# Fitting a helical minibinder to serine acetyltransferase

The starting design is a 64-residue minibinder that lays its second helix across a largely helical surface of serine acetyltransferase from Mycobacterium tuberculosis.

Target sequence: MLTAMRGDIRAARERDPAAPTALEVIFCYPGVHAVWGHRLAHWLWQRGARLLARAAAEFTRILTGVDIHPGAVIGARVFIDHATGVVIGETAEVGDDVTIYHGVTLGGSGMVGGKRHPTVGDRVIIGAGAKVLGPIKIGEDSRIGANAVVVKPVPPSAVVVGVPGQVIGQSQPSPGGPFDWRLPDLVGASLDSLLTRVARLEALGGGPQAAGVIRPPEAGIWHGEDFSI

Starting binder: SEEEAIIEALKYVTLAQAMMFFMGAFAELGMEEDAGDDSPEARREMRTLRRLMRETAKQIRKKA

Predicted complex (target, then binder):
């Protein structure tokens, strides 16, 4: 009976360090409520009851702070922690056993129609405030760092941090594995590269006229207008 | 039992909390019906859920 909801309750109890009772999860966890409200909205959407589906989603957003479009596909045992400010767009697909923290956006690329939102693989963890934008795939077992802005596909079992998001390591399921939380300072490394290049140009007597748009070899310029919720 | 614990807890929750629980429950049972689950267990579950919803509505009206 209510197998999917029982799974959601268990997932919340297992992933929340506060270790609440089952009844506390059932009635006091807005992230769990958001998934449940979305399931009704999605069911109505699939049956063609689009206005009722949108109304159910809006009711859910008002009560939980989570904005999930009725068209989004949300897997089993998805846990949305702290809820507030999560936005999940119409064509987003979220796999099983995914954890999403507050303030996460699964947003569109700005293209009209069709698949334009992310596909998130199973057991992915998306840190608070992260923005995953466009019709990209986040491979299973990956971890997205808090406030990362991810605009390119992520391979399975990857750790992504920063703005723009960069793969910095491997997400290890082993407790004793060689996962190094000492993250590289990507901005600092890029700045150091630029300073070195400027020093070299100044030594050659080229002066500022030789300076153009300077990029780190592996960094891009943001195109913010290319992405939307 | 779990059903009895849910019934007892529903006496102490707000309308909004109860509605979120029932939205999930009806969606899950509706999806089972769409998949063709016509078993006696599925029908009993639906009757139990409808009864719980009526009892919850009565209790919330008393609080108003």
């Amino acid at each position: 009976m209510l197998t999917a909801m029982r799974g959601d309750i268990r997932a919340a109890r297992e992933r929340d360090p506060a270790a609440p009772t089952a009844l506390e999860v059932i009635f006091c966890y807005p992230g769990v409520h958001a998934v449940w409200g979305h399931r009704l909205a999605h069911w109505l959407w699939q049956r063609g009851a689009r206005l009722l589906a949108r109304a159910a989603a809006e009711f859910t957003r008002i009560l939980t702070g989570v904005d999930i479009h009725p068209g989004a596909v949300i897997g089993a045992r998805v846990f949305i922690d702290h809820a507030t400010g999560v936005v999940i767009g119409e064509t987003a697909e979220v796999g099983d056993d995914v954890t999403i923290y507050h303030g996460v956006t699964l947003g569109g690329s700005g293209m009209v129609g069709g698949k334009r939102h992310p596909t998130v693989g199973d057991r992915v963890i998306i840190g608070a405030g992260a923005k995953v934008l466009g019709p990209i795939k986040i491979g299973e077992d990956s971890r997205i760092g808090a406030n990362a802005v991810v605009v390119k596909p992520v391979p399975p079992s990857a750790v992504v941090v920063g703005v723009p998001g960069q793969v910095i390591g491997q997400s290890q399921p082993s407790p004793g594995g060689p996962f190094d939380w000492r993250l590289p300072d990507l901005v600092g490394a890029s700045l150091d590269s630029l300073l070195t290049r400027v020093a070299r140009l100044e030594a050659l007597g080229g002066g500022p006229q030789a300076a153009g748009v300077i990029r780190p070899p592996e960094a891009g310029i943001w195109h913010g207008e290319d992405f939307s919720i | 039992s779990e059903e009895e614990a849910i019934i007892e807890a529903l006496k102490y929750v707000t309308l909004a909390q109860a509605m979120m629980f029932f939205m999930g429950a009806f969606a899950e049972l509706g999806m089972e019906e769409d998949a063709g689950d016509d078993s006696p267990e599925a029908r009993r579950e639906m009757r139990t859920l409808r009864r719980l919803m009526r009892e919850t509505a009565k209790q919330i009206r008393k609080k108003a």

All structures and binding effects here come from computation rather than measurement.

On the binder's first helix, I6, A9 and L10 cover target L23, I26 and F27. On the second, M19, M20, F21 and M23 meet a mostly hydrophobic patch that includes target W36, L40, F59 and L63. Further along, binder E28 hydrogen-bonds to the target's N-terminal backbone, and binder D34 reaches target W43 and R47. From the third helix, E45 touches target M1.

Each round mutates the binder, starting from the best design so far, called the baseline.

## The second helix and its neighbours

Problem 1. Is the variant with M19I and E28D predicted to bind less or more avidly than the baseline?

Solution. About equally avidly, so the baseline stays. Isoleucine rests against target F59 as methionine does. Aspartate, a carbon shorter than glutamate, still hydrogen-bonds to the backbone of target T3, A4 and M5. Both replacements appear to do the old jobs.

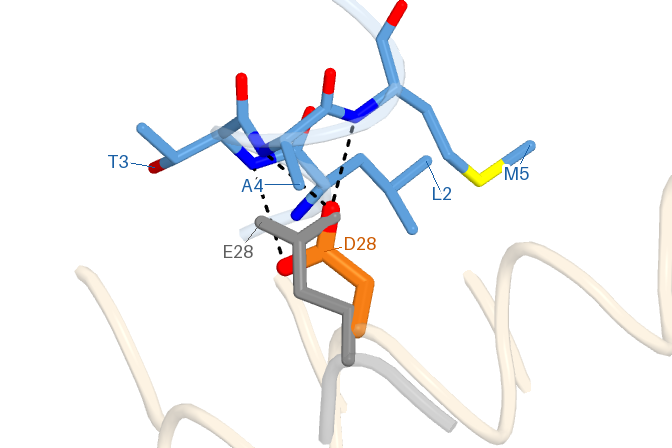
E28D beside target L2, T3, A4 and M5, with the old side chain gray, the new one orange and target residues blue. Here and below, any dashes link polar atoms that lie close in one sampled model; a bond that most other predictions lack is treated as absent in the text.

Problem 2. Suppose A9F and F21W are present. Would you expect a poorer binder?

Solution. Yes, a far poorer one is predicted, and both are dropped. In the baseline, binder A9 sits against target L23 and F27, and binder F21 against target M5, I26 and W36. The variant cannot be placed reliably. Both mutations add bulk, so crowding is plausible, but either could be responsible.

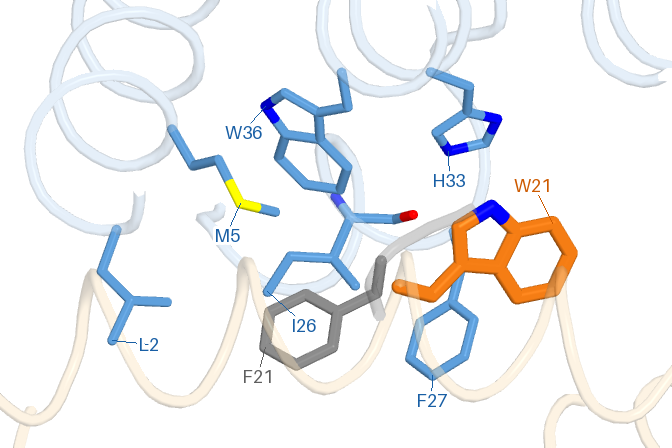
F21W among target M5, I26, F27 and W36.

Problem 3. Does G30L strengthen or weaken the modelled complex?

Solution. It does neither appreciably, and glycine stays. Glycine only grazes target W43, whereas leucine lies against it. Meanwhile binder M23 loses touch with target G37 and A56, which may offset the gain.

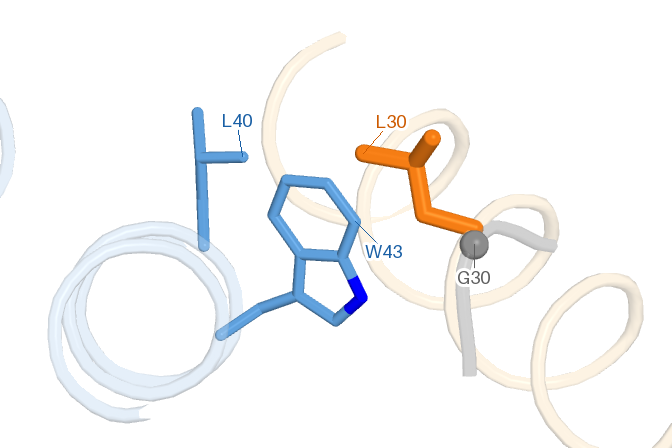
G30L beside target L40 and W43.

Problem 4. What is the expected binding outcome of M23Y with E45M?

Solution. Likely impaired, so neither is kept. Binder M23 normally fits among target G37, L40, A56 and F59, while binder E45 touches target M1. No dependable bound arrangement emerges. A rigid ring may fit less well than flexible methionine, though this round cannot separate the two mutations.

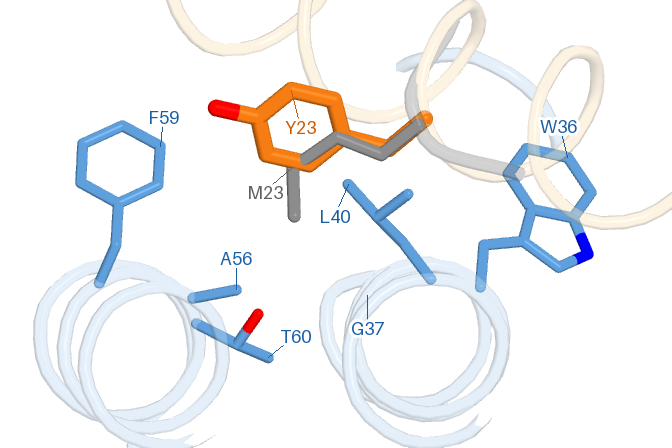
M23Y among target G37, L40, A56 and F59.

Problem 5. Where does the variant with A9Y and M23Y stand in predicted binding?

Solution. Far behind the baseline, and it is discarded. Tyrosines replace the alanine facing target L23 and F27 and the methionine facing target L40 and F59, and the binder's placement is again uncertain. Every pair so far with a ring at binder position 9 or 23 fares worse, suggesting limited room, although neither position is tested alone.

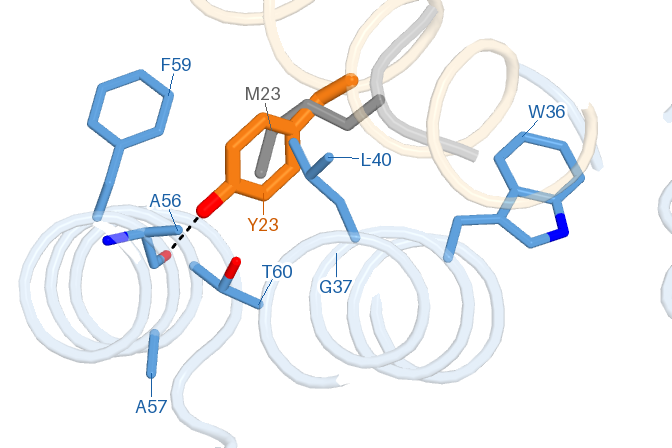
M23Y with target W36, L40, A56, A57 and F59.

## The target's N-terminus and the helix carrying W43

Problem 6. Does the T48I variant lose predicted affinity?

Solution. No, predicted affinity is preserved, and the baseline is unchanged. On the binder's third helix, threonine has no lasting contact with the target, while isoleucine reaches target M1. An extra hydrophobic touch at the end of a chain seems to be worth little here.

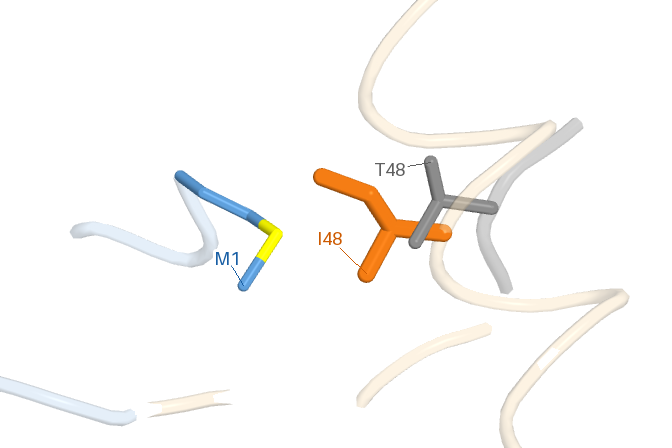
T48I next to target M1.

Problem 7. Is the E45N variant expected to bind less or more avidly than the baseline?

Solution. More avidly, by prediction, and it becomes the baseline. Glutamate leans on target M1, whereas the shorter, neutral asparagine leans on target L2. The new fit or the removal of charge may help, but the contacts alone do not settle why.

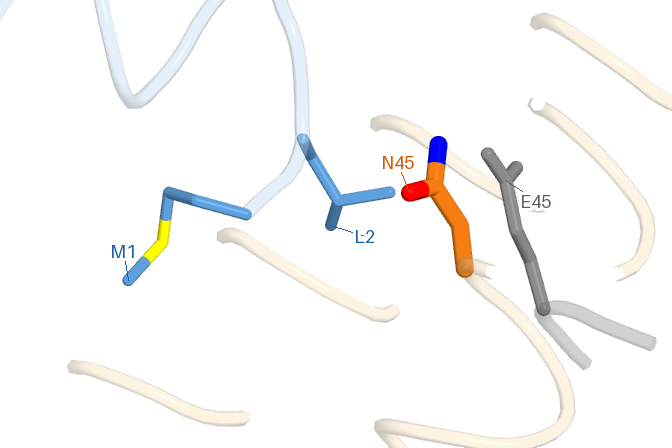
E45N beside target M1 and L2.

Problem 8. Suppose A27R is introduced. Would the modelled binding be poorer?

Solution. Yes, far poorer in the model, so alanine stays. Its methyl group nestles against target R39 and L40, and with arginine no trustworthy complex is found. A long, positive side chain probably crowds this spot and may also repel target R39.

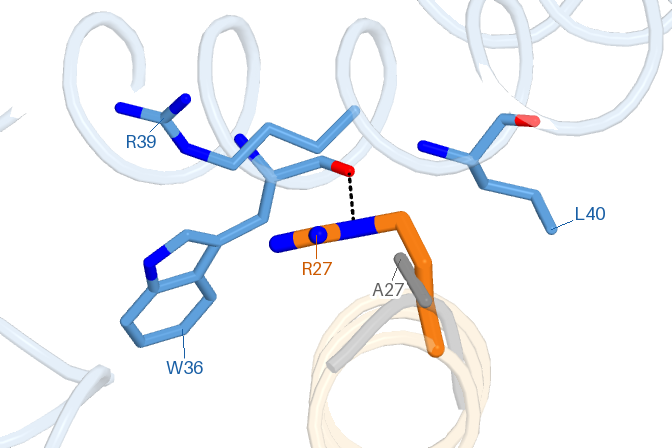
A27R facing target W36, R39 and L40.

Problem 9. Do E28D and E32Q together strengthen or weaken the predicted complex?

Solution. They are predicted to strengthen it, and both join the baseline. Binder D28 retains the backbone hydrogen bonds to target T3, A4 and M5. Binder E32 only brushes target L2, and glutamine finds no steady partner, so the contacts do not explain the gain. E28D brings no benefit alongside M19I in round 1, which hints, without proof, that removing the charge at position 32 matters.

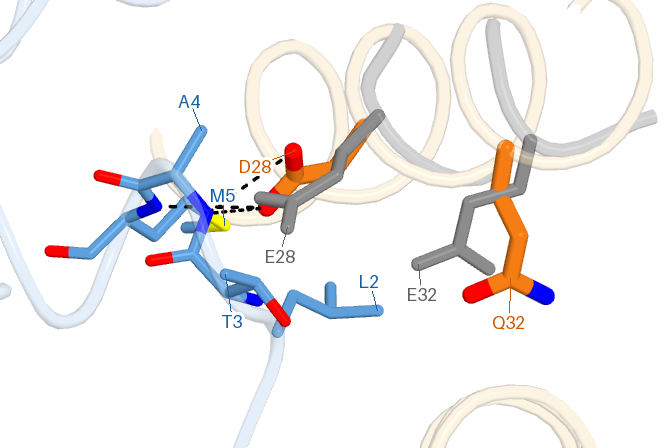
E28D and E32Q near target L2, T3, A4 and M5.

Problem 10. What binding outcome do you expect from Q32Y with N45E?

Solution. Likely improved, and both are carried forward. Unlike glutamine, tyrosine lies against target M1 and T3 and hydrogen-bonds to the M1 backbone. The restored binder E45 trades asparagine's contact with target L2 for a salt bridge to target R6. Either could contribute. Notice that glutamate now has a different partner than at the start: a residue's role depends on its surroundings.

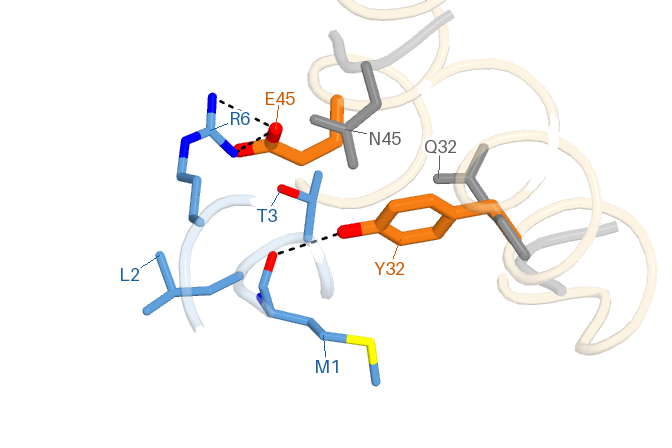
N45E and Q32Y with target M1, L2, T3 and R6.

Problem 11. Where do G24N and Y32M together leave predicted binding?

Solution. Far behind the baseline, so both are dropped. Binder G24 lies just within reach of target M5 and W36, where a side chain may not fit. Methionine lacks the ring and hydroxyl of the tyrosine that engages target M1 and T3. With no reliable structure for the variant, the cause remains open.

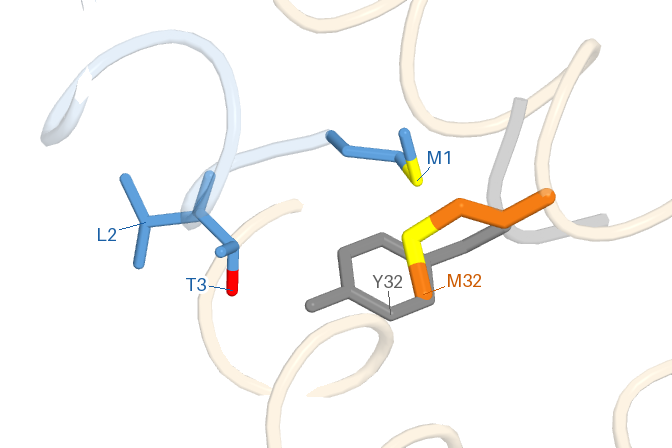
Y32M beside target M1, L2 and T3.

Problem 12. On the present baseline, does T48I cost any predicted affinity?

Solution. No, predicted affinity holds about steady, and threonine stays. Isoleucine just skims target M1, where threonine makes no regular contact. Binder E45 exchanges its salt bridge to target R6 for packing and a backbone hydrogen bond at target M1, apparently a fairly even trade.

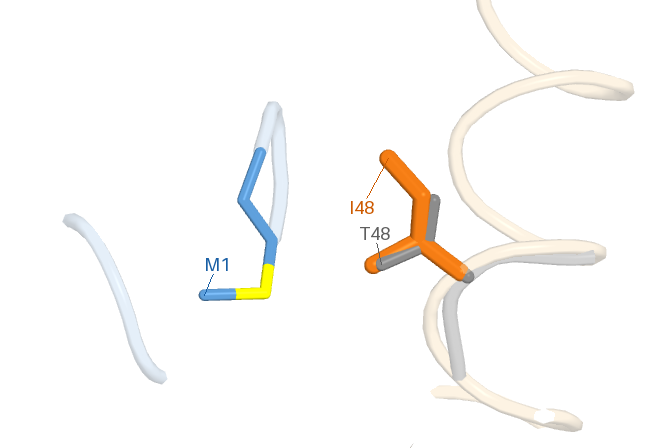
T48I near target M1.

Problem 13. Should the variant with G30N and Y32Q bind less or more avidly than the baseline?

Solution. Far less avidly, the prediction says, and it is set aside. Asparagine makes fuller contact with target W43 than glycine, but brings a polar amide to an aromatic surface. Glutamine gives up tyrosine's packing and hydrogen bond at target M1 and only grazes target L2 and T3. Both changes could be costly.

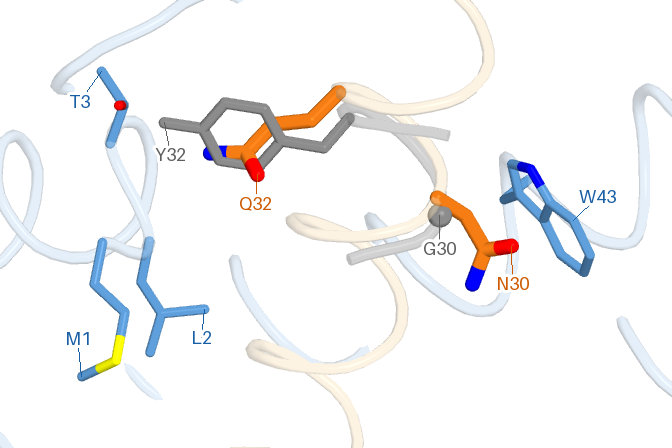
Y32Q and G30N with target M1, L2, T3 and W43.

Problem 14. Suppose G30L is added to this baseline. Would you predict a poorer binder?

Solution. No, a slightly better one is predicted, and leucine is kept. It turns glycine's glancing contact with target W43 into hydrophobic packing, while binder F26 loses its contact with that tryptophan. The same mutation is neutral in round 3, so the benefit seems small and dependent on context.

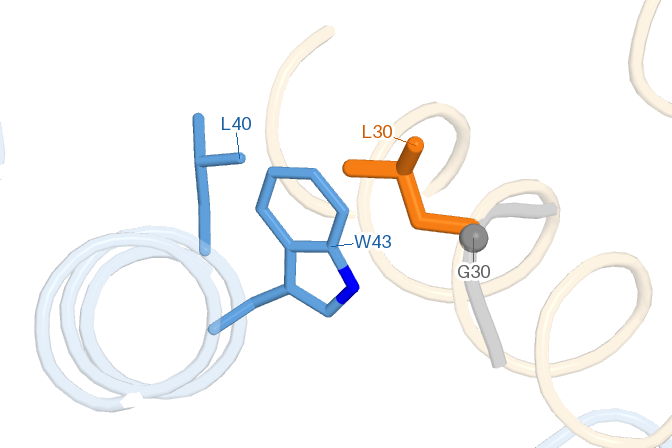
G30L alongside target L40 and W43.

## The hydrophobic face and its edges

Problem 15. Do F26M and D28E strengthen or weaken the computed complex?

Solution. They do neither, so the baseline stands. Methionine takes over phenylalanine's contact with target L40. Glutamate hydrogen-bonds along the target backbone from L2 to M5, where aspartate now holds only A4 and M5. The wider network brings this pair no predicted advantage.

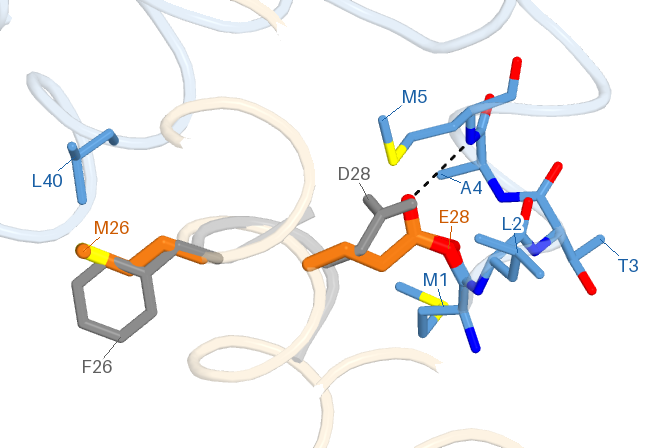
D28E and F26M with target M1 through M5 and L40.

Problem 16. What is the expected effect of L30F on binding?

Solution. Likely much impaired, and leucine stays. Leucine rests on target W43, but with phenylalanine the binder has no convincing position. Pairing aromatic rings takes space and a suitable angle, and this site may offer neither.

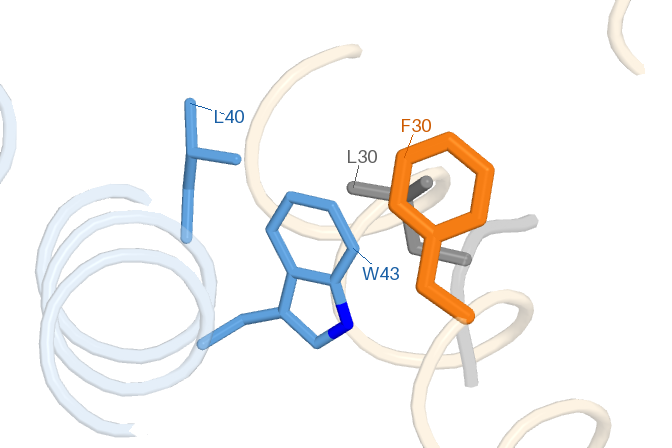
L30F beside target L40 and W43.

Problem 17. Where does the variant with I6Y and M20Q stand in modelled binding?

Solution. Far behind the baseline, and neither mutation is kept. Binder I6 touches target I26 and F27; tyrosine keeps I26, leaves F27 and spreads to target M1, A22 and L23. Glutamine keeps methionine's contacts with target H33 and L63, adding target T60 and a hydrogen bond to the H33 backbone. However, binder A9, L10 and F21 lose contact with target L23, F27 and I26, respectively. Disturbed packing, or the cost of burying an amide, may outweigh the additions.

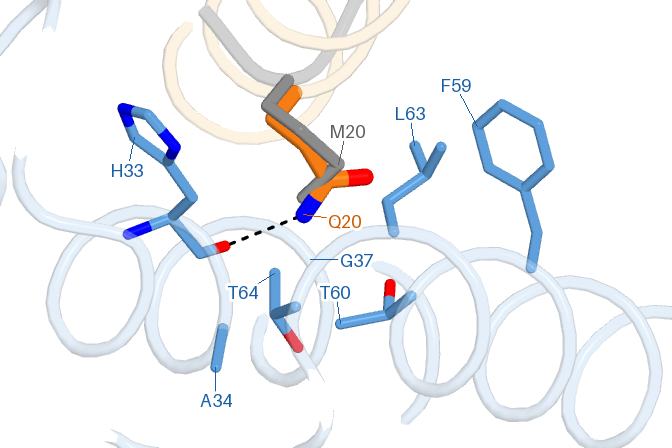
M20Q among target H33, F59, T60 and L63.

Problem 18. Does the variant with A25M and Y32I lose predicted affinity?

Solution. No, predicted affinity is about the same, and the baseline remains. Methionine settles against target M5, which alanine hardly reaches. Isoleucine loses tyrosine's hold on target M1 and only brushes target T3. A gain may cancel a loss, or tyrosine may matter less than its contacts suggest.

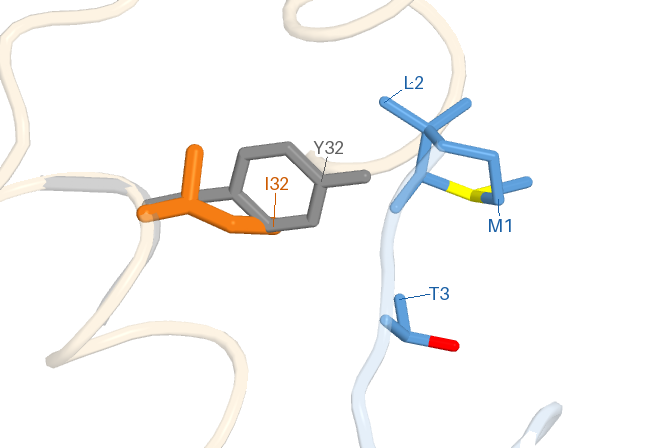
Y32I beside target M1, L2 and T3.

## The whole interface

The best design is the baseline from round 14, carrying E28D, G30L and E32Y, with position 45 back at glutamate. It is predicted to bind far better than the start, and its interface is modelled with confidence.

Final binder: SEEEAIIEALKYVTLAQAMMFFMGAFADLLMYEDAGDDSPEARREMRTLRRLMRETAKQIRKKA

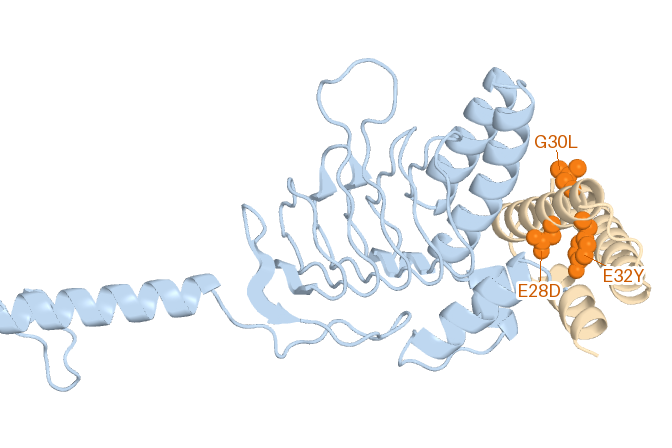
The final complex, with the target pale blue, the binder pale orange and side chains that differ from the start as orange spheres.

The predictions favor a closely fitted hydrophobic face: binder I6, A9 and L10 around target F27, and binder M19, M20, F21 and M23 across the patch containing target W36, L40, F59 and L63. Isoleucine at binder position 19 and methionine at 26 appear tolerated. At binder position 30, leucine offers a slight benefit at most against target W43.

Around that face, they favor an acidic residue of either length at binder position 28, facing the target's N-terminal backbone. Binder Y32 suits the same segment, though isoleucine serves when paired with A25M. The best design also has salt bridges from binder E2 and E45 to target R6 and from binder D34 to target R47, whose separate worth is not established.

The clearest things to avoid in the binder are arginine at 27 and phenylalanine at 30. Paired mutations also caution against aromatics at 6, 9 and 23, tryptophan at 21, and amides at 20, 24 and 30. Overall, the predictions favor small residues where the helices come close, moderately sized hydrophobic ones beside them, and polar contacts at the edges.